Target, a DUF2116 family Zn-ribbon domain-containing protein from Mucilaginibacter: MIRLTPEENDRKCEECGKGLHGRIDQRFCNDLCRNDYNRKKRLFEKSIEPPFIRQVINVIRRNHKILERYNDGSDNRLVSRQELIERGFSFKFFTSIYQTQKGDIYHYVFDYGWLATESGKILLVRKIEQADI

Starting binder, a nanobody: EVQLVESGGGLVQAGGSLRLSCAASGFTVDDYYMYWYRQAPGKEREWVAAILRDGNTYYADSVKGRFTISRDNSKNTVYLQMNSLKPEDTAVYYCNVDVKSSSGEVTEYWGQGTQVTVSS

In silico complex, binder last:
Amino acid sequence: MIRLTPEENDRKCEECGKGLHGRIDQRFCNDLCRNDYNRKKRLFEKSIEPPFIRQVINVIRRNHKILERYNDGSDNRLVSRQELIERGFSFKFFTSIYQTQKGDIYHYVFDYGWLATESGKILLVRKIEQADI
Amino acid sequence: EVQLVESGGGLVQAGGSLRLSCAASGFTVDDYYMYWYRQAPGKEREWVAAILRDGNTYYADSVKGRFTISRDNSKNTVYLQMNSLKPEDTAVYYCNVDVKSSSGEVTEYWGQGTQVTVSS
Repeated sequence: MIRLTPEENDRKCEECGKGLHGRIDQRFCNDLCRNDYNRKKRLFEKSIEPPFIRQVINVIRRNHKILERYNDGSDNRLVSRQELIERGFSFKFFTSIYQTQKGDIYHYVFDYGWLATESGKILLVRKIEQADI
Repeated sequence: EVQLVESGGGLVQAGGSLRLSCAASGFTVDDYYMYWYRQAPGKEREWVAAILRDGNTYYADSVKGRFTISRDNSKNTVYLQMNSLKPEDTAVYYCNVDVKSSSGEVTEYWGQGTQVTVSS
């Protein structure tokens, strides 16, 4: 049995609160405490994130899947706004834009994009570079 | 008054070429998105090509690599160069534009169309 100095006896497991008797950088008394702590930390971090963050991410993923289906080996499509809405597409959320010198604005969900015209025609495009960080 | 007048259609053998023209009046062609559509007998009108205000061009899959949309701003005219024509390209070809008025109202305009017939 190793006898600890008072400073070593003042160190406590970050999960259960029992005294630690090992290395000075030890945070947990065993693997079970470490695993429990990490599980609880992950659950807490999920519980404090506002729910709209995950909801918006899911909308962006859905938008990408919808546009990907239209680019089934094709570079371009011209579709109606109503057709995209009926498939569940949301024009509100995107990851990036590209604006031309004449002021046309392409919106992208990663590498798939759209240009909305005032008449309700939507030009679907792909630009791999718009997915780059 | 906005008008679109297509020309250049005709009868051509498969593998041949035609150039269609769309003479526009009442607006400047490089201020708007310009489109070509086509309609075969008994079928719905389908989009063929677009030229955007910045000059970027886009094509339906069925014509990509064979057709080229372009414009000549000095003549206020949009073109469709059709190469390697196939019998399935047989249709009436229409020029199309959506024009925004000074009041902000958008009106869609079509030409009368020009017939393209591709014989085997």

The site spans target strand residues, including L78, D104, Y106, L115, K121 and L123, and loops around N76, K102 and S119. The nanobody meets it with all three CDRs and part of its framework. Numbering is sequential along each chain, not by an antibody scheme.

Every structure and outcome here is a prediction, with no binding measurements behind it. Each variant swaps binder residues in the baseline, the best design so far, and is compared with it.

Q: What does L52I do in CDR2?

A: It is predicted to be advantageous. The leucine rests against target L115 and L123, while isoleucine keeps L115 and exchanges L123 for Y106. Both side chains are hydrophobic and equal in size, so the earlier branching of isoleucine may simply fit this patch better. L52I enters the baseline.

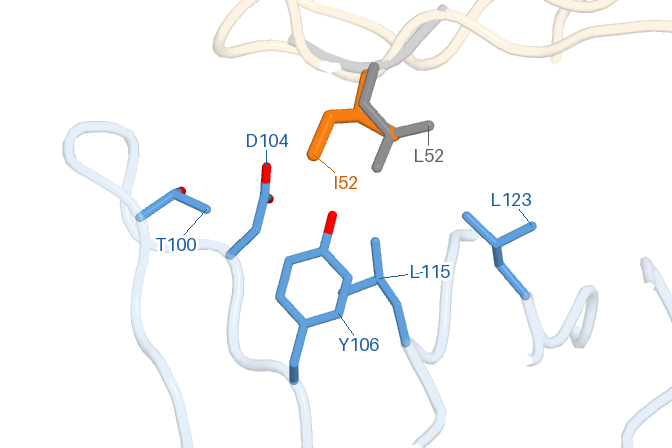
L52I near target Y106, L115 and L123, with the old side chain gray, the new one orange and target residues blue. Only one of the repeated predictions is pictured each time, with dashes for its possible hydrogen bonds; the text follows the consensus of the predictions, so the two can differ.

Q: How does R53H, next along CDR2, fare?

A: The swap is predicted to be severely damaging. The arginine lies along target K102 and forms a salt bridge with target D104. With histidine, no reliable binding arrangement emerges. Being shorter and mostly uncharged, it probably cannot replace that bridge. R53 stays.

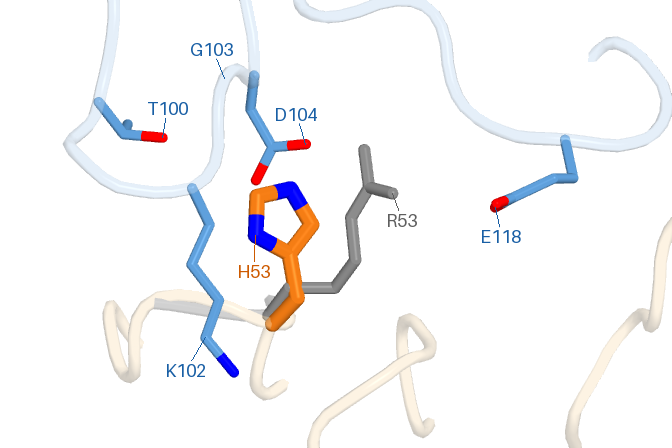
R53H overlaid on the baseline's pose, near target K102, G103 and D104.

Q: What happens with Y33R in CDR1?

A: This is predicted to be highly damaging. The tyrosine hydrogen-bonds to target D104 and covers D104, L115 and T117. Arginine could in principle pair with D104, yet the variant has no dependable placement on the target. A charged group may be a poor match for the nonpolar surface around L115. The swap is dropped.

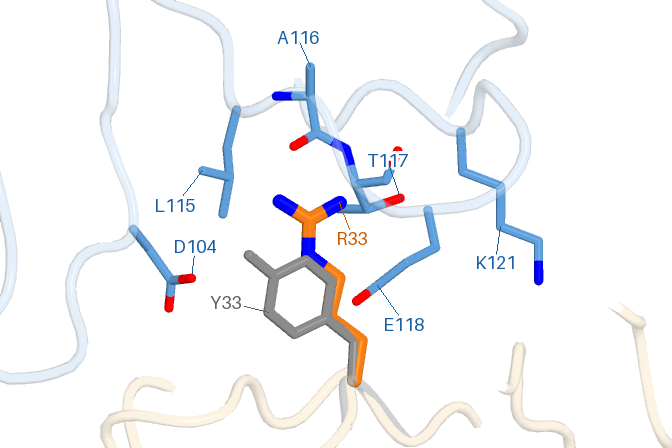
Y33R overlaid on the baseline's pose, near target D104, L115 and T117.

Q: And Y58K, in CDR2?

A: It is predicted to be very damaging. The tyrosine nestles against target N76, Y106, L123 and V125 and hydrogen-bonds to Y106. With lysine, the position of the nanobody becomes uncertain. A thin, charged chain presumably cannot cover this largely hydrophobic patch as the ring does. Y58 remains.

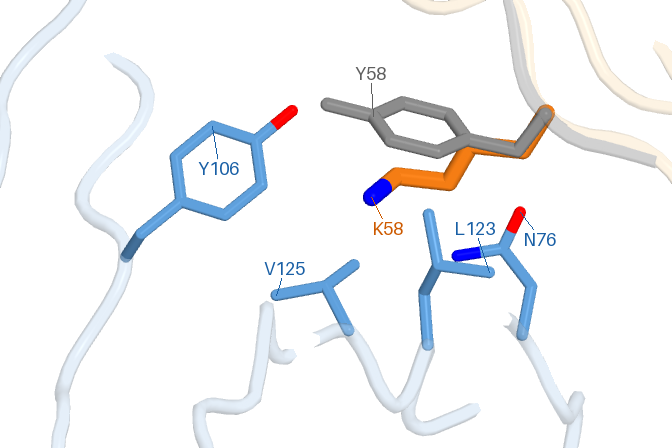
Y58K overlaid on the baseline's pose, near target N76, Y106, L123 and V125.

Q: What comes of Y33R+Y35W+N56L?

A: The combination is predicted to be severely damaging, and no trustworthy complex results. Besides replacing Y33, it enlarges Y35, a CDR1 residue lying against target L78 and K121, and changes N56 in CDR2, which only grazes target Y106. Y33R does similar harm alone, so little can be learned about the other swaps. None is kept.

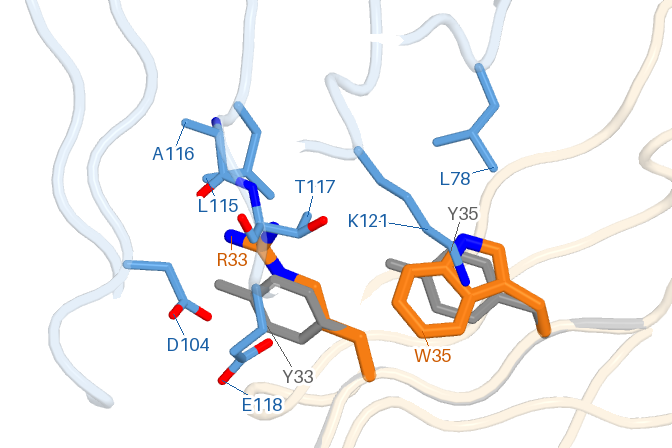
Y33R and Y35W overlaid on the baseline's pose, near target L78, D104, L115 and K121.

Q: How does D30E+Y35H+R53S turn out?

A: It is predicted to be highly damaging, leaving the binding geometry unresolved. In the baseline, D30 in CDR1 holds target K102 by a salt bridge and a backbone hydrogen bond. Glutamate preserves the charge, but histidine offers target L78 a smaller, more polar ring, and serine cannot form a salt bridge with target D104. Losing R53 is a plausible cause, though it is not isolated here. The baseline stands.

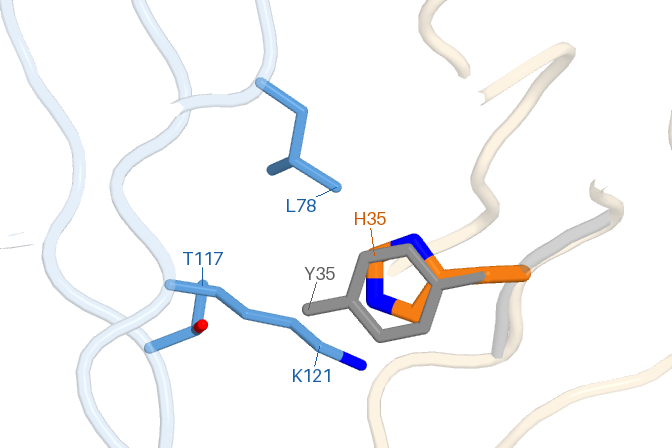
Y35H overlaid on the baseline's pose, near target L78, T117 and K121.

Q: What is the effect of D30E+Y33F+N56M?

A: Together they are predicted to be advantageous. E30 keeps the salt bridge to target K102 without the backbone hydrogen bond. F33 gives up the hydrogen bond to target D104 but still covers D104, L115 and T117. M56 settles against target Y106, which the asparagine hardly reached.

Elsewhere, binder D54 gains hydrogen bonds to target T100 and the backbone of Q101 and K102, while binder D61 loses its bond to target S74. Added hydrophobic contact and a better-anchored CDR2 could explain the gain, but no single swap can take the credit. All three join L52I in the baseline.

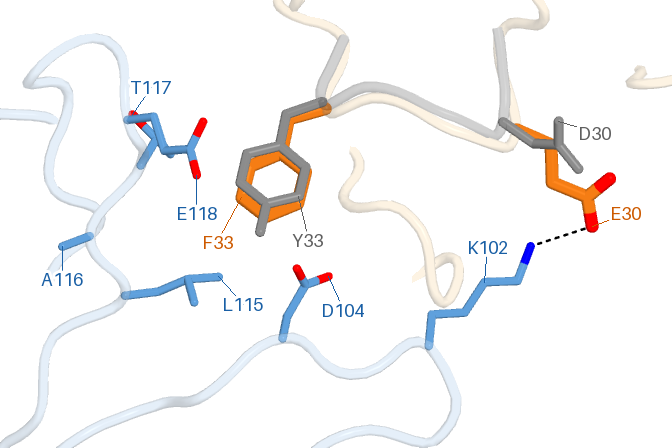
Y33F and D30E near target K102, D104, L115 and T117.

Q: What does F33M change?

A: It is predicted to be tolerated, with essentially no change overall. Of the ring's partners, target D104, L115 and T117, methionine retains only L115. Binder I52 loses touch with L115, binder D61 regains its bond to target S74, and binder R71 comes near the like-charged target K102. Nonpolar contact with L115 seems to matter more at position 33 than aromaticity. The baseline keeps F33.

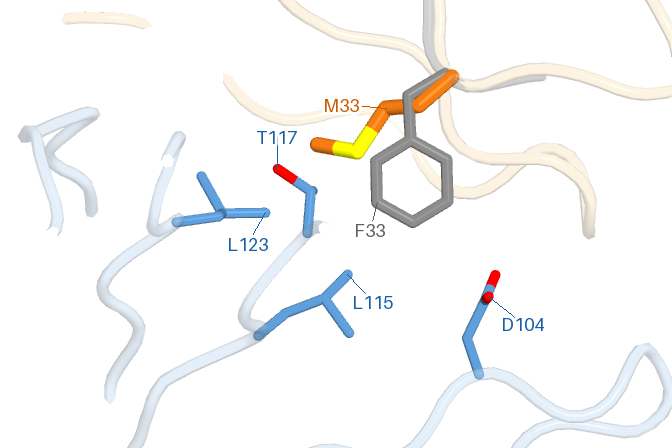
F33M near target D104, L115, T117 and L123.

Q: Where does I52Y+Y59H+E108F lead?

A: This variant is predicted to be severely damaging and cannot be placed with confidence. In the baseline, I52 sits against target Y106 and L115, Y59 in CDR2 makes a backbone hydrogen bond with target N76, and E108 in CDR3 pairs with target K121. Tyrosine may crowd position 52, and phenylalanine removes the charge at 108, but their shares of the harm are unknown. The swaps are discarded.

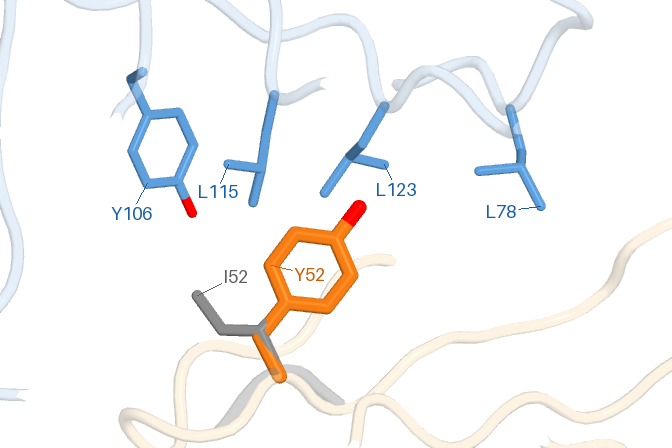
I52Y overlaid on the baseline's pose, near target Y106, L115 and L123.

Q: What about Y35D+R53S+D98Q?

A: The set is predicted to be very damaging, with no well-defined complex. Y35D puts a charge where a ring met target L78, and R53S removes the partner of target D104. In CDR3, D98 hydrogen-bonds to target S119 and forms a salt bridge with target K121, which neutral glutamine cannot sustain. Any of these losses could contribute, and nothing carries forward.

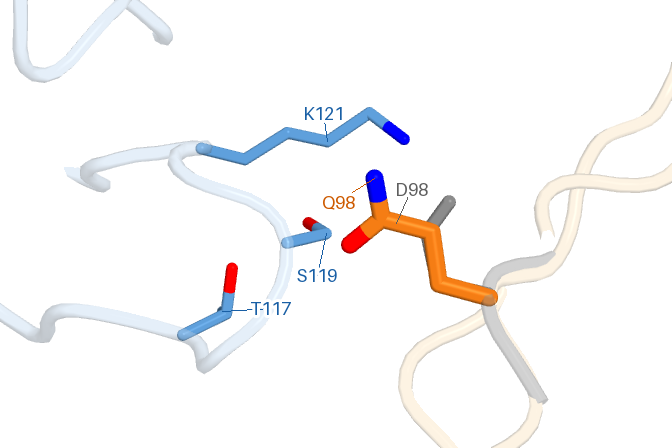
D98Q overlaid on the baseline's pose, near target T117, S119 and K121.

Q: How does F33R behave?

A: It is predicted to be highly damaging. The ring's cover over target D104, L115 and T117 gives way to an uncertain binding mode. Tyrosine, phenylalanine and methionine all suit this position, which suggests that it needs an uncharged, largely hydrophobic side chain. F33 stays.

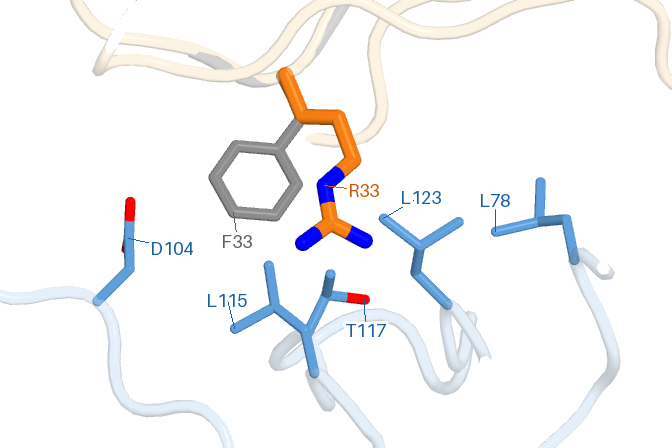
F33R overlaid on the baseline's pose, near target D104, L115 and T117.

Q: What follows from R53Y?

A: The swap is predicted to be severely damaging. The arginine bridges to target D104, leans on target K102 and hydrogen-bonds to that lysine's backbone. Tyrosine, like histidine, yields no convincing complex, so a long, positively charged side chain appears to be what counts. R53 is retained.

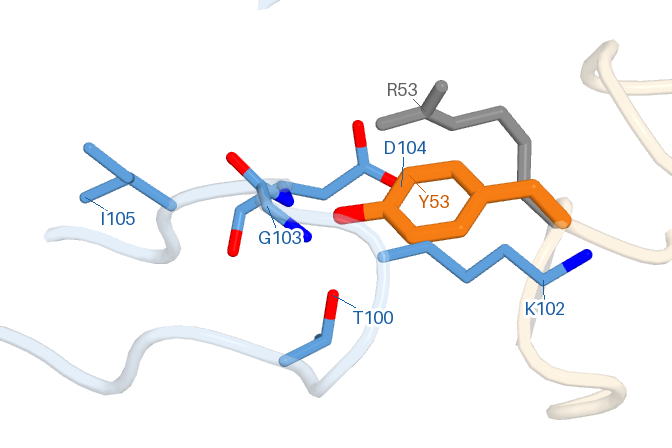
R53Y overlaid on the baseline's pose, near target K102, G103 and D104.

Q: How does E30L+Y58F+Y59Q compare?

A: It is predicted to be very damaging. The nanobody still finds the site, but L30 forfeits the salt bridge and merely brushes target K102. F58 keeps target L123 and V125 while losing N76 and Y106, including the hydrogen bond. Q59 loses the backbone bond to target N76 and only skims R77.

Binder F33 gains contact with target L123, but binder W47 leaves target N76, and binder R53 and D54 lose hydrogen bonds to the target's K102 backbone and T100, respectively. This widespread loss of polar anchors probably explains the decline. The baseline is unchanged.

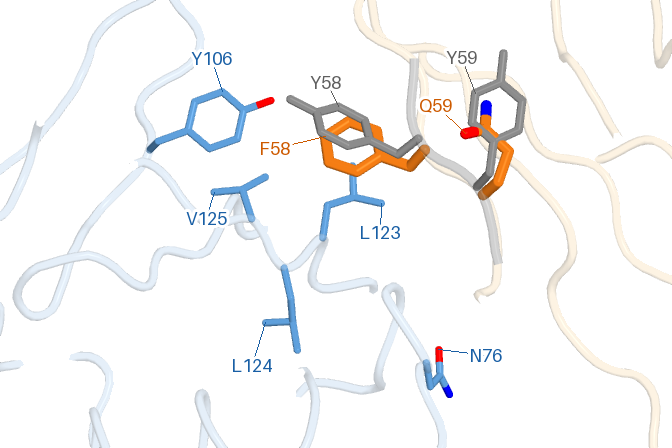
Y58F and Y59Q near target N76, Y106, L123 and V125.

Q: What results from F33Y+D54E+Y58H?

A: The trio is predicted to be highly damaging, and its placement is unreliable. Tyrosine served at position 33 earlier, so suspicion falls mainly on the other swaps. Lengthening D54 may upset its hydrogen bonds to target T100, Q101 and K102, or press its charge toward target D104. Histidine may cover target Y106, L123 and V125 less well than Y58. None is adopted.

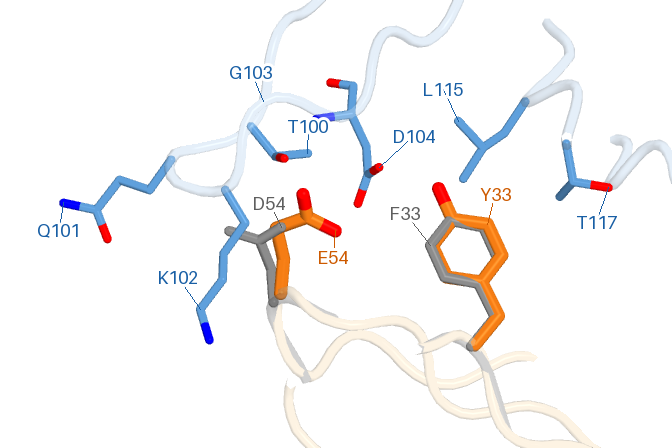
D54E and F33Y overlaid on the baseline's pose, near target T100, Q101, K102, D104 and L115.

Q: What does R53K+Y59N+D98E bring?

A: It is predicted to be damaging. K53 keeps the bridge to target D104 and adds one to target E118, but loses the bond to the target's K102 backbone. N59 loses the backbone bond to target N76. E98 retains target S119 and K121 and adds hydrogen bonds to T117 and the S119 backbone. Target K121 gains a bond from binder Y37 but loses contact with binder Y35. The new contacts apparently fail to offset the losses, and the variant is set aside.

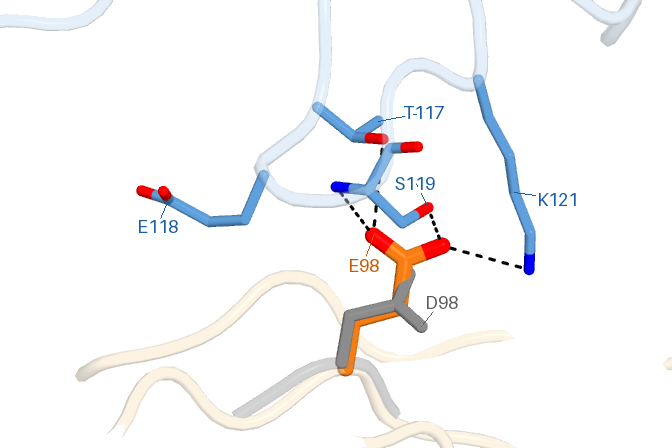
D98E near target T117, S119 and K121.

Q: And Y58V+Y59H+D98E?

A: These swaps are predicted to be damaging. V58 touches target N76, R77, L78 and L123 but loses Y106 and V125. H59 makes no lasting contact, while E98 still holds target S119 and K121. Binder Y35 leaves target L78 and K121, and binder W47 leaves target N76. In return, binder E30 and D31 add contact with target K102, and binder I52 reaches target L123. The lost aromatic contacts may outweigh these gains, though no swap is isolated. The baseline holds.

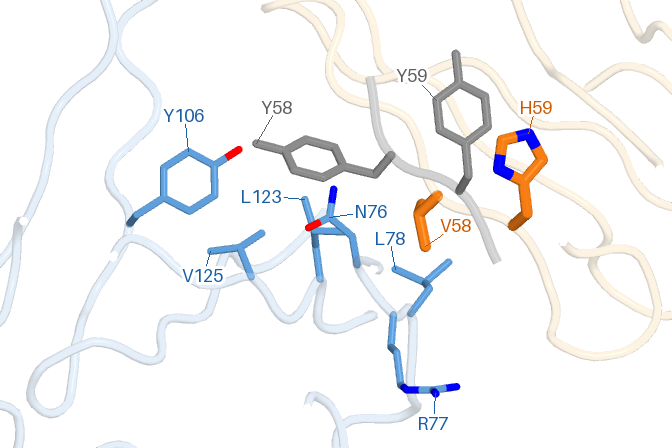
Y58V and Y59H near target N76, L78, Y106, L123 and V125.

The best design overall carries D30E+Y33F+L52I+N56M. It is predicted to be far better than the start, and its interface is modelled with confidence.

Final sequence: EVQLVESGGGLVQAGGSLRLSCAASGFTVEDYFMYWYRQAPGKEREWVAAIIRDGMTYYADSVKGRFTISRDNSKNTVYLQMNSLKPEDTAVYYCNVDVKSSSGEVTEYWGQGTQVTVSS

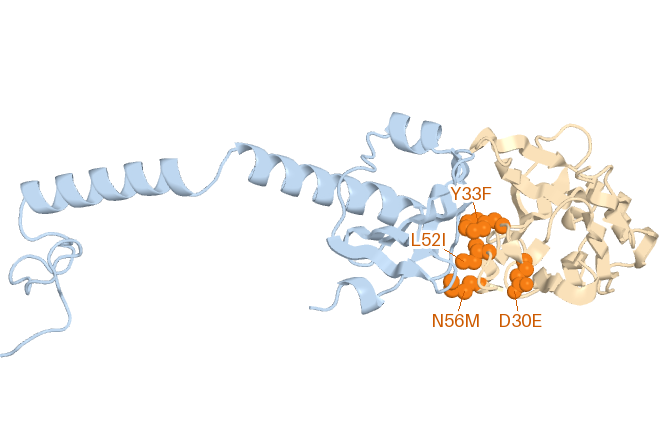
The final complex, with the target pale blue, the binder pale orange and side chains that differ from the start as orange spheres.

Against this target, the predictions favor a hydrophobic center ringed by polar anchors. The clearest evidence, from single swaps, supports phenylalanine or methionine at binder position 33 over target L115, isoleucine at 52 against target L115 and Y106, arginine at 53 for target D104, and tyrosine at 58 over target Y106, L123 and V125.

Less directly, they favor binder M56 against target Y106, binder Y35 and W47 over target L78, and binder Y59 beside target N76. Target K102 is met by an acidic residue at binder position 30 and by hydrogen bonds from binder D54. In CDR3, D98 and E108 pair with target K121, and K100 with target E118.

The predictions argue against positive charge at binder positions 33 and 58, rings in place of R53, and combinations that gain peripheral contacts at the cost of the central tyrosines' contacts or the hydrogen bonds around target N76 and K102.